# Reading a minibinder interface on phosphoglycerate dehydrogenase

An arginine on a loop of phosphoglycerate dehydrogenase, an enzyme of serine biosynthesis, meets our 66-residue minibinder through salt bridges, hydrogen bonding and nonpolar packing all at once. Around it lies a binding site built largely from loops.

Target sequence: MKALIIDRVSPVIAKGLQALGAEVDIKILPSVDELKEMLPEYDLLVMRVDPKIGRDILDAAAKRVKMIAVCAAGTNHIDLEYARELGIRVQNAPGINCNAVAELVISKMIDLSRFTMEANQEVQQEGIWNKYKYTGHELGGHVLGIIGLGKIGSRVAELARAFNMKVAAYDPYVDAAAMKEKGADKAETLEELCAISDYISLHTPLTGETRGMISEKEFAQMKDGAILINCARGGVVDEAAAKAALLSGKLAGFSTDVLVNELAGKGLGDNARLESELFGVRGFTASPHIGGSTHEAYDGIGEHIVGKVAEFFGLN

Starting binder: MSKESFRQQYESEYGDASDAEIDRNFAQTLESIDEAVAEGDEDMLEGLLQFAFDPEKKARELLAQR

Co-folded model of the target and the binder:
């Protein structure tokens, strides 16, 4: 079995495939033309989220490739229907990064509660050593409201309880008994969750139900000084309304790993640059969609992929 | 974007879901796509198309037809 790796993935993958007796070639981020020329020589393609795998690349792959292993949960960069028509298995890695995302959520709550990023910037830029300016809050004893109690939301709940937080959740598809098993008290409505929560963390897909789900009405229902965390999807939070809530002091902080316009940076690679009306607003912080970006998550994804490859190709 | 494709991607990212959950979310998402097209909101439209192949291209195609 001959494998081609085209992206920066965990070294677990090459080592694991070689241990199964595979010949492994690595060509990081080849051009589309290079990829199409190489693919007929391989049984397995290993990639992340680049490049887009459309019909032309799949036609080249179909000459020999039996599996495309995607080291991510999302596969919207691959024409799955056409791959299926050609008999090419597309294997992703669902749910492996949930601990990485959950830890980032906790760090964002702490950073906003303790002003760590603001204080660090002031020290680094000005040398100001003001021990009186940054009196914050512990997480313990406060209520975390989780919207969406799936794999990531459940892991966040578990971590928050270790910080002695009380956890409530709103998820129309999870009943009270299941929520209790996950360490959360069910809020029956979004309004109820907003009213009781000191911190709110989002863990939903972007759907018709969740589009703009957190907007002016929901901010008005929140406690004064609430903190909002979005490590889910851009578009779930109405970003103009969030700006207004920060400016009015309704929100004490908003930290996000996602923006509604983040796909506009497509094709710019390392030089991707976004604009947002939230940039520069006090109490707003952001990270550039790095929720799953840890060595441990990448290694876990790699182990999962090697296991699925072994199963698919009948290797030991 | 088919319901089968929507289910596959939805469950891959958010876990197994009942037929009722998928049916409701898919129908509401199709409705919201139509609304985003009518509003000319390309960023929201790309997000709502997250489970379709090549969301940016699909969004541009839909907006060009409005």
């Amino acid at each position: 079995m001959k494998a081609l790796i085209i992206d920066r993935v965990s070294p677990v993958i090459a080592k694991g495939l070689q241990a199964l007796g595979a010949e492994v070639d690595i060509k990081i981020l080849p051009s589309v033309d290079e990829l199409k020329e190489m693919l007929p020589e391989y049984d397995l393609l290993v990639m992340r989220v680049d490049p887009k795998i459309g019909r032309d690349i799949l036609d080249a792959a179909a000459k020999r490739v039996k599996m495309i292993a995607v080291c991510a949960a999302g596969t919207n960069h691959i024409d799955l229907e056409y791959a299926r028509e050609l008999g090419i298995r597309v294997q992703n890695a669902p749910g492996i990064n949930c601990n990485a995302v959950a830890e980032l959520v906790i760090s964002k709550m702490i950073d906003l509660s303790r002003f760590t990023m603001e204080a660090n910037q002031e020290v680094q830029q000005e040398g100001i050593w003001n021990k009186y300016k940054y009196t914050g809050h512990e997480l313990g004893g406060h209520v975390l409201g989780i919207i969406g109690l799936g794999k990531i939301g459940s892991r966040v709940a578990e971590l928050a309880r270790a910080f002695n937080m009380k956890v409530a959740a709103y998820d129309p598809y999870v009943d009270a008994a299941a929520m209790k098993e996950k360490g959360a008290d069910k809020a029956e409505t979004l309004e109820e969750l907003c009213a009781i929560s000191d911190y709110i963390s989002l863990h939903t897909p972007l759907t018709g139900e969740t589009r703009g789900m957190i907007s002016e009405k929901e901010f008005a229902q929140m406690k004064d000084g609430a903190i909002l965390i979005n490590c889910a999807r851009g578009g779930v939070v109405d970003e103009a309304a969030a700006k207004a809530a920060l400016l009015s002091g309704k929100l004490a902080g908003f930290s996000t790993d996602v923006l509604v316009n983040e796909l506009a940076g497509k094709g710019l690679g390392d030089n991707a640059r976004l604009e947002s009306e939230l940039f520069g607003v006090r109490g707003f912080t952001a990270s550039p969609h790095i929720g799953g970006s840890t060595h441990e998550a990448y290694d876990g994804i790699g182990e999962h992929i090697v296991g699925k490859v072994a199963e698919f190709f009948g290797l030991n | 974007m088919s319901k089968e494709s929507f289910r596959q991607q939805y469950e891959s990212e958010y876990g197994d879901a009942s037929d009722a959950e998928i049916d409701r979310n898919f129908a509401q998402t199709l409705e919201s796509i139509d609304e985003a097209v009518a509003e000319g909101d390309e960023d929201m439209l790309e997000g709502l198309l997250q489970f379709a192949f090549d969301p940016e291209k699909k969004a541009r195609e839909l907006l060009a037809q409005r």

The structures here are computed, and each outcome is inferred from a predicted interface rather than measured. Every step mutates the reference, the best design so far, beginning with the starting binder.

## Helix 2 and the flanking loops

As a variant of the reference, Asn25→Leu is predicted to be a far weaker binder. On binder helix 2, Asn25 hydrogen-bonds to target Tyr173 and Thr207. Leucine may be too greasy for this polar spot, but the variant has no reliable pose to inspect. Asn25 stays.

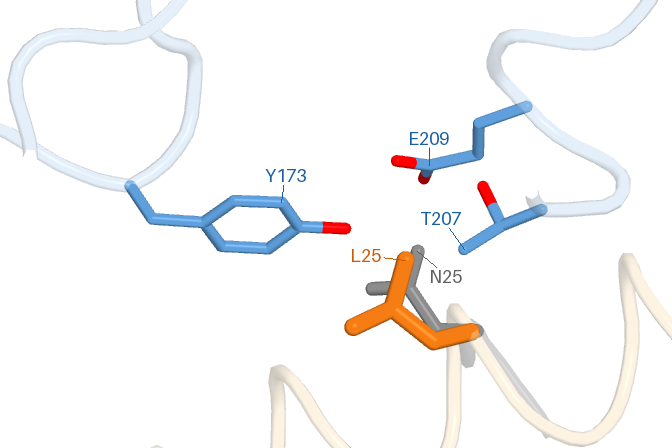
Asn25→Leu overlaid on the reference pose near target Tyr173, Thr207 and Glu209, with the old side chain gray, the new one orange and target residues blue. These views use one predicted model apiece and draw its polar contacts as dashes; the text follows the consensus of the predictions, so the two can differ.

The next step combines Glu21→Val and Phe53→Ser, and the modelled binding is weaker. Binder position 21 still rests against target Tyr173. The binder's loop residue Phe53 lies across target Ile53, Gly54, His77, Ile78 and Asp79, whereas serine reaches only Asp79. That lost coverage is a plausible cause, though binder Ser12 and Met44 also lose contacts. Neither mutation is kept.

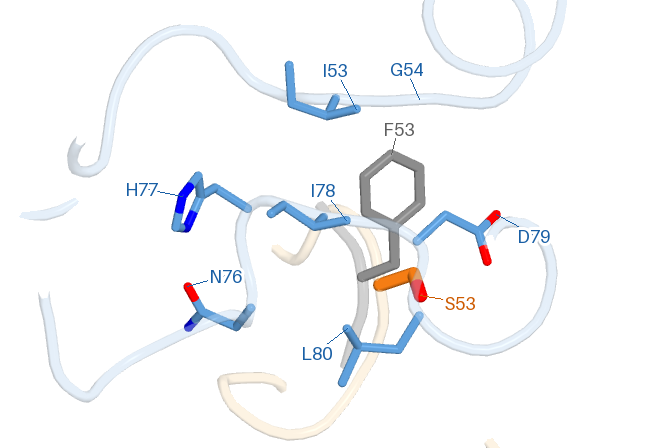
Phe53→Ser beside target Ile53, Gly54 and the stretch from Asn76 to Leu80.

If the binder undergoes Tyr14→Phe and Asp43→Ala, its complex is expected to form about as readily. Binder loop position 14 still meets target Thr204 and Pro205, and position 43 on helix 3 still meets target Val260 and Asn261. The hydroxyl and carboxylate both appear dispensable here. The reference is unchanged.

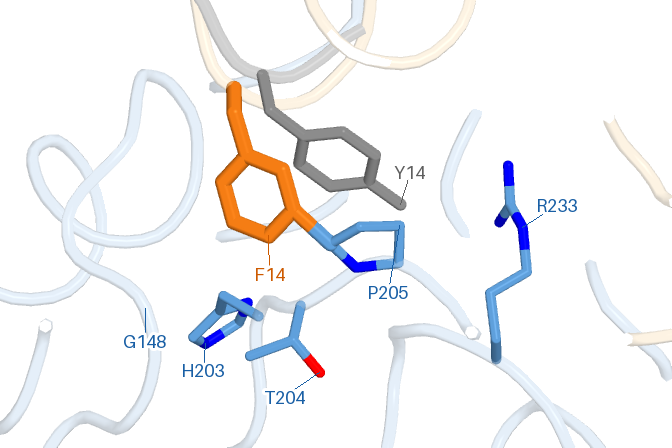
Tyr14→Phe near target Thr204, Pro205 and Arg233.

Given Arg24→Leu and Glu56→Asn, predicted binding is greatly diminished. In the reference, binder Arg24 forms a salt bridge with target Glu209, and Glu56 on helix 4 lies against target Lys266. Both mutations remove a charge that complements its neighbour, but no dependable pose emerges, and the blame cannot be divided. Both are dropped.

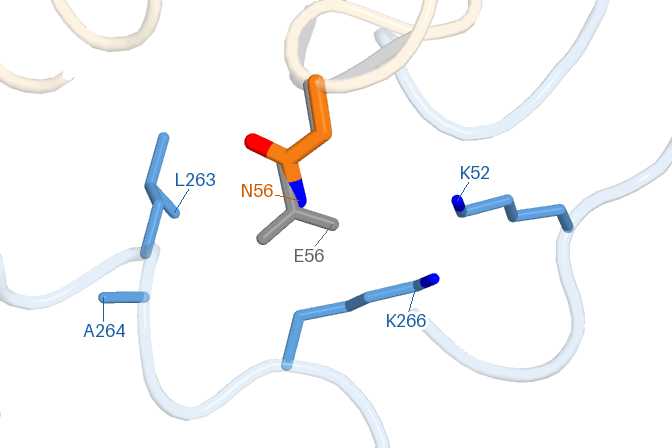
Glu56→Asn overlaid on the reference pose near target Lys52 and Lys266.

## Helix 3 beside target Leu263

The Glu46→Leu variant is predicted to bind more strongly. Binder Glu46 sits against target Leu263, while leucine reaches Ala264 as well. Nearby, binder Leu48 gains contact with target Leu206. A hydrocarbon side chain probably suits this nonpolar patch better than a carboxylate, which prefers water. This variant becomes the reference.

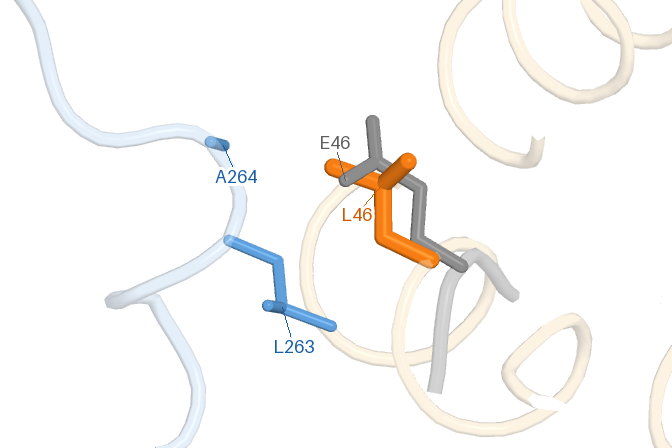
Glu46→Leu beside target Leu263 and Ala264.

## Along the target loop from Pro205 to Arg211

With Glu21→Phe and Glu35→Arg, the binder is computed to bind more weakly than the reference. Binder Phe21 keeps the contact with target Tyr173. Binder Glu35, however, has a salt bridge to target Arg211, the arginine we began with, and Arg35 puts a like charge there instead. Repulsion is the likely explanation, although binder Gln9, Leu48 and Gln50 also lose contacts. The pair is set aside.

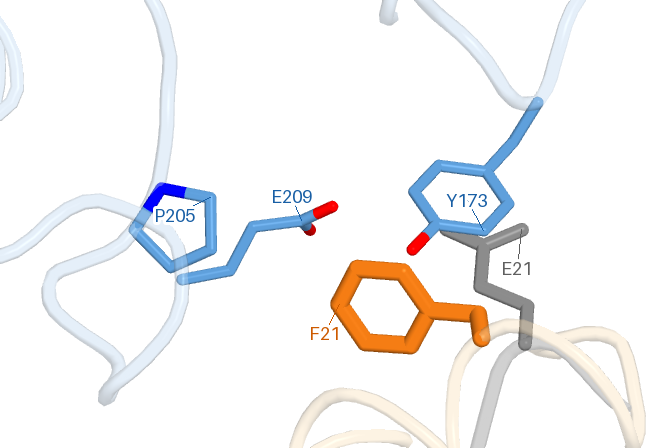
Glu21→Phe near target Tyr173, Pro205 and Glu209.

After Tyr14→Leu, the complex is predicted to form far less readily. The binder shifts to a different pose, where Leu14 leaves target Thr204 and Pro205 and only grazes Leu206 and Leu263. Since phenylalanine is tolerated, leucine may lack the reach or shape this spot needs. The reference keeps Tyr14.

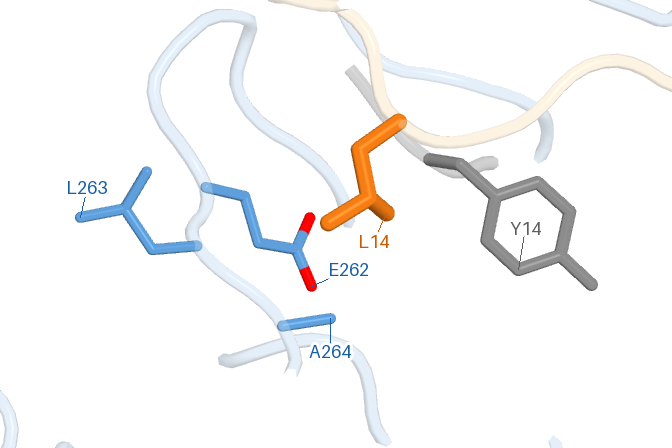
Tyr14→Leu, with the reference binder overlaid on the new pose, near target Glu262, Leu263 and Ala264.

Given Ser32→Leu and Gln50→Asp, expected binding falls sharply. Binder Ser32 makes a backbone hydrogen bond to target Arg211, whereas leucine simply rests against Gly208 and Arg211. Binder Gln50 hydrogen-bonds to target Asn76, Arg233 and the Leu206 backbone. The shorter aspartate holds Asn76 and forms a salt bridge with Arg233, but gives up Leu206. Binder Gln9 also loses a hydrogen bond to target Thr75. These losses may outweigh the new charge pair, and neither mutation goes forward.

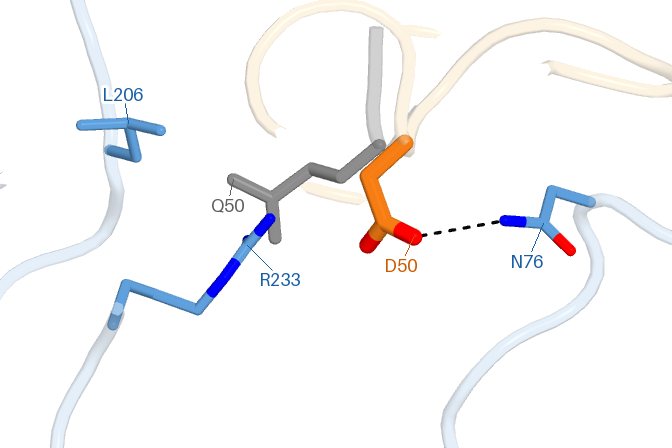
Gln50→Asp among target Asn76, Leu206 and Arg233.

## The face of helix 3

The Leu48→Glu variant is predicted to bind far less strongly. Binder Leu48 nestles against target Leu206 and Thr207. With glutamate the pose changes, and the side chain merely brushes target Thr75, Asn76 and Leu80. Burying a charge at the original site is presumably too costly, so Leu48 stays.

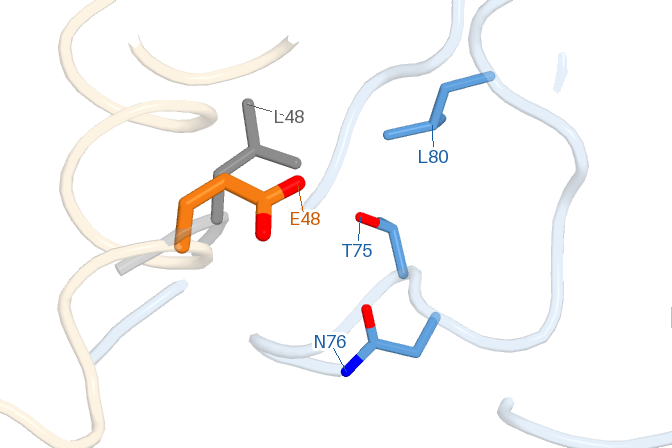
Leu48→Glu, with the reference binder overlaid on the new pose, near target Thr75, Asn76 and Leu80.

A variant carrying Glu4→Asp and Asp43→Leu is modelled as a much weaker binder. Glu4, on binder helix 1, only skims target Arg84, and Asp4 has no consistent partner. Binder Leu43 meets target Val260 and Asn261 just as aspartate does. The contacts do not explain so large a drop. Both mutations are discarded.

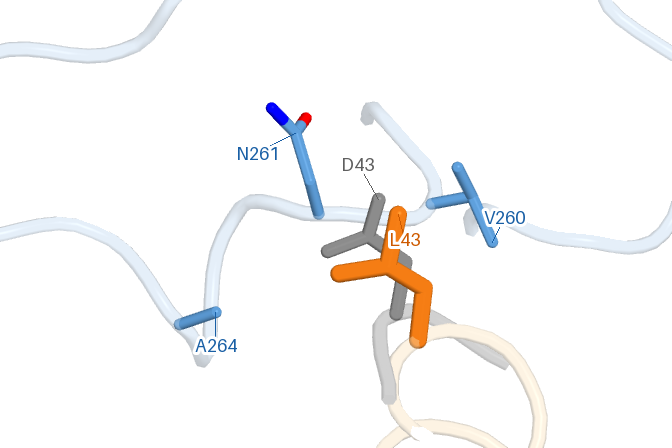
Asp43→Leu near target Val260, Asn261 and Ala264.

## The binder's loops and the middle of helix 2

The next step pairs Asn25→Thr with Phe53→Tyr, and this binder is predicted to bind more strongly than the reference. Binder Thr25 gives up the hydrogen bonds to target Tyr173 and Thr207, so these are apparently not essential. Binder Tyr53 keeps target His77, Ile78 and Asp79 while trading Ile53 and Gly54 for Lys52, and its more polar ring may suit those charged neighbours. Elsewhere, binder Ser32 gains a hydrogen bond to target Arg211, and binder Gln50 redirects its bonding from Leu206 and Arg233 to Asn76. Neither mutation can be credited alone, and both enter the reference.

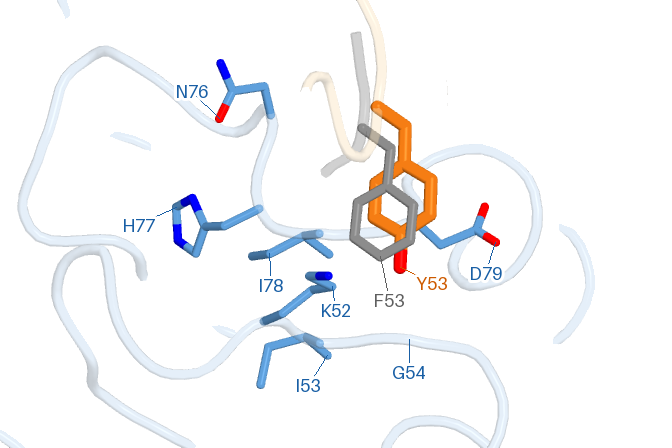
Phe53→Tyr near target Lys52, His77, Ile78 and Asp79.

If the binder undergoes Gln28→His, the complex is expected to form about as readily. Either side chain lies against target Gly208 and Glu209, and a new hydrogen bond from binder Thr25 to Glu209 brings no evident benefit. The reference stands.

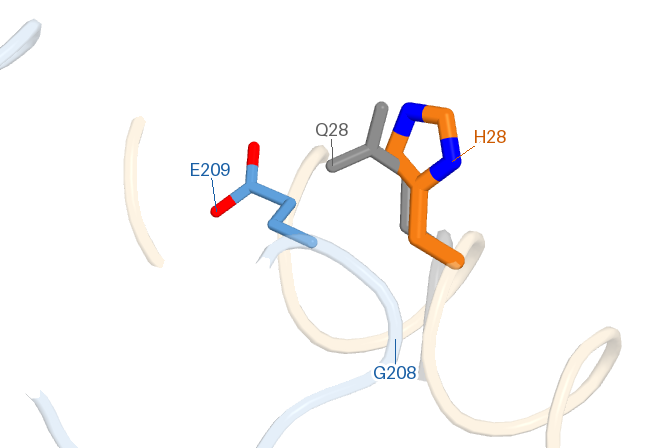
Gln28→His beside target Gly208 and Glu209.

Given Tyr14→Arg and Gln28→Ser, predicted binding improves. Binder Tyr14 contacts target Thr204 and Pro205 and, in this reference, hydrogen-bonds to Arg233. Arginine keeps Pro205 and forms a salt bridge with target Asp171, plausibly because its long stem can pack while its charged tip reaches further. Binder Ser28 stays against target Gly208 and hydrogen-bonds to the Glu209 backbone, while binder Arg24 gains contact with target Tyr173. Either mutation could be responsible, and both are carried forward.

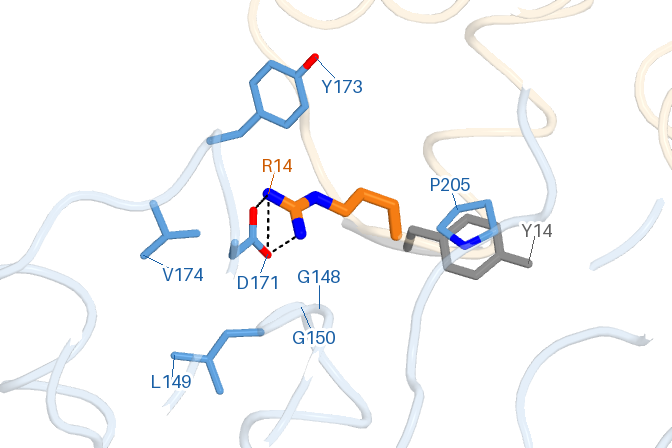
Tyr14→Arg near target Asp171, Tyr173 and Pro205.

## Helix 1 and the start of helix 3

The variant with Ser12→Arg and Asp41→Gly is computed to bind far less strongly. On binder helix 1, Ser12 hydrogen-bonds to target Asn92, while the binder's loop residue Asp41 hardly reaches target Arg211. Arginine might crowd the interface, or glycine might loosen the loop, but there is no trustworthy pose to settle it. Neither is kept.

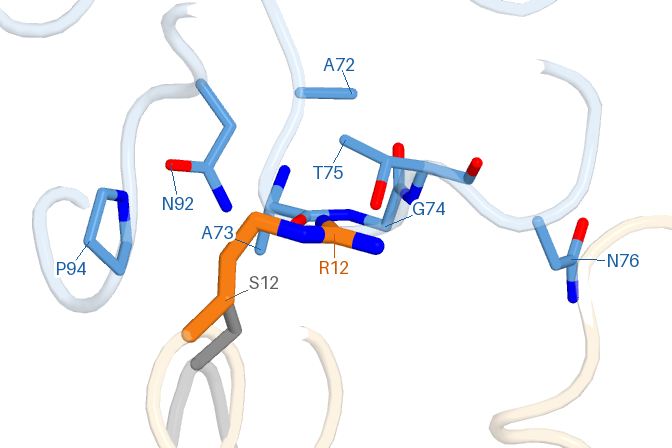
Ser12→Arg overlaid on the reference pose near target Thr75, Asn92 and Pro94.

As a variant of the reference, Asp43→Phe is predicted to be about equally effective. The ring keeps target Val260 and Asn261 and adds Ala264, a reminder that extra contact need not help. Asp43 stays.

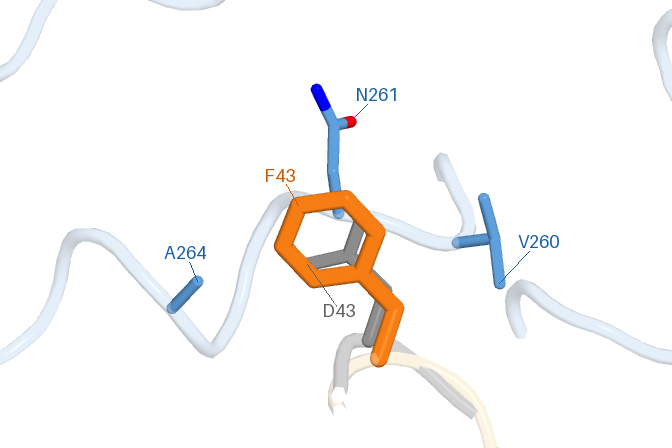
Asp43→Phe near target Val260, Asn261 and Ala264.

## The whole interface

The best design carries Tyr14→Arg, Asn25→Thr, Gln28→Ser, Glu46→Leu and Phe53→Tyr. It is predicted to bind far better than the start, with a confidently modelled interface.

Final binder: MSKESFRQQYESERGDASDAEIDRTFASTLESIDEAVAEGDEDMLLGLLQFAYDPEKKARELLAQR

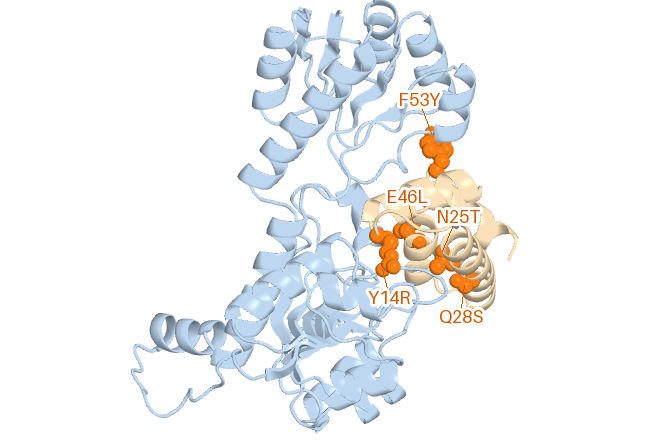
The final complex, with the target pale blue, the binder pale orange and side chains that differ from the start as orange spheres.

The predictions favor a nonpolar face on binder helix 3, with Leu46 against target Leu263 and Leu48 against target Leu206 and Thr207. In the binder's loops, they favor an aromatic ring at 53 and a long or aromatic side chain at 14. The preferred combinations are Tyr53 with Thr25, and Arg14, which reaches target Asp171, with Ser28.

Around this core, they favor keeping the binder's polar contacts: Glu35 and Ser32 at target Arg211, Gln50 at target Asn76 and Ser12 at target Asn92, although the evidence for each comes from paired mutations. Binder position 43 offers little to gain. The clearest things to avoid in the binder are leucine at 14 or 25 and an acid at 48, and probably also a positive charge facing target Arg211.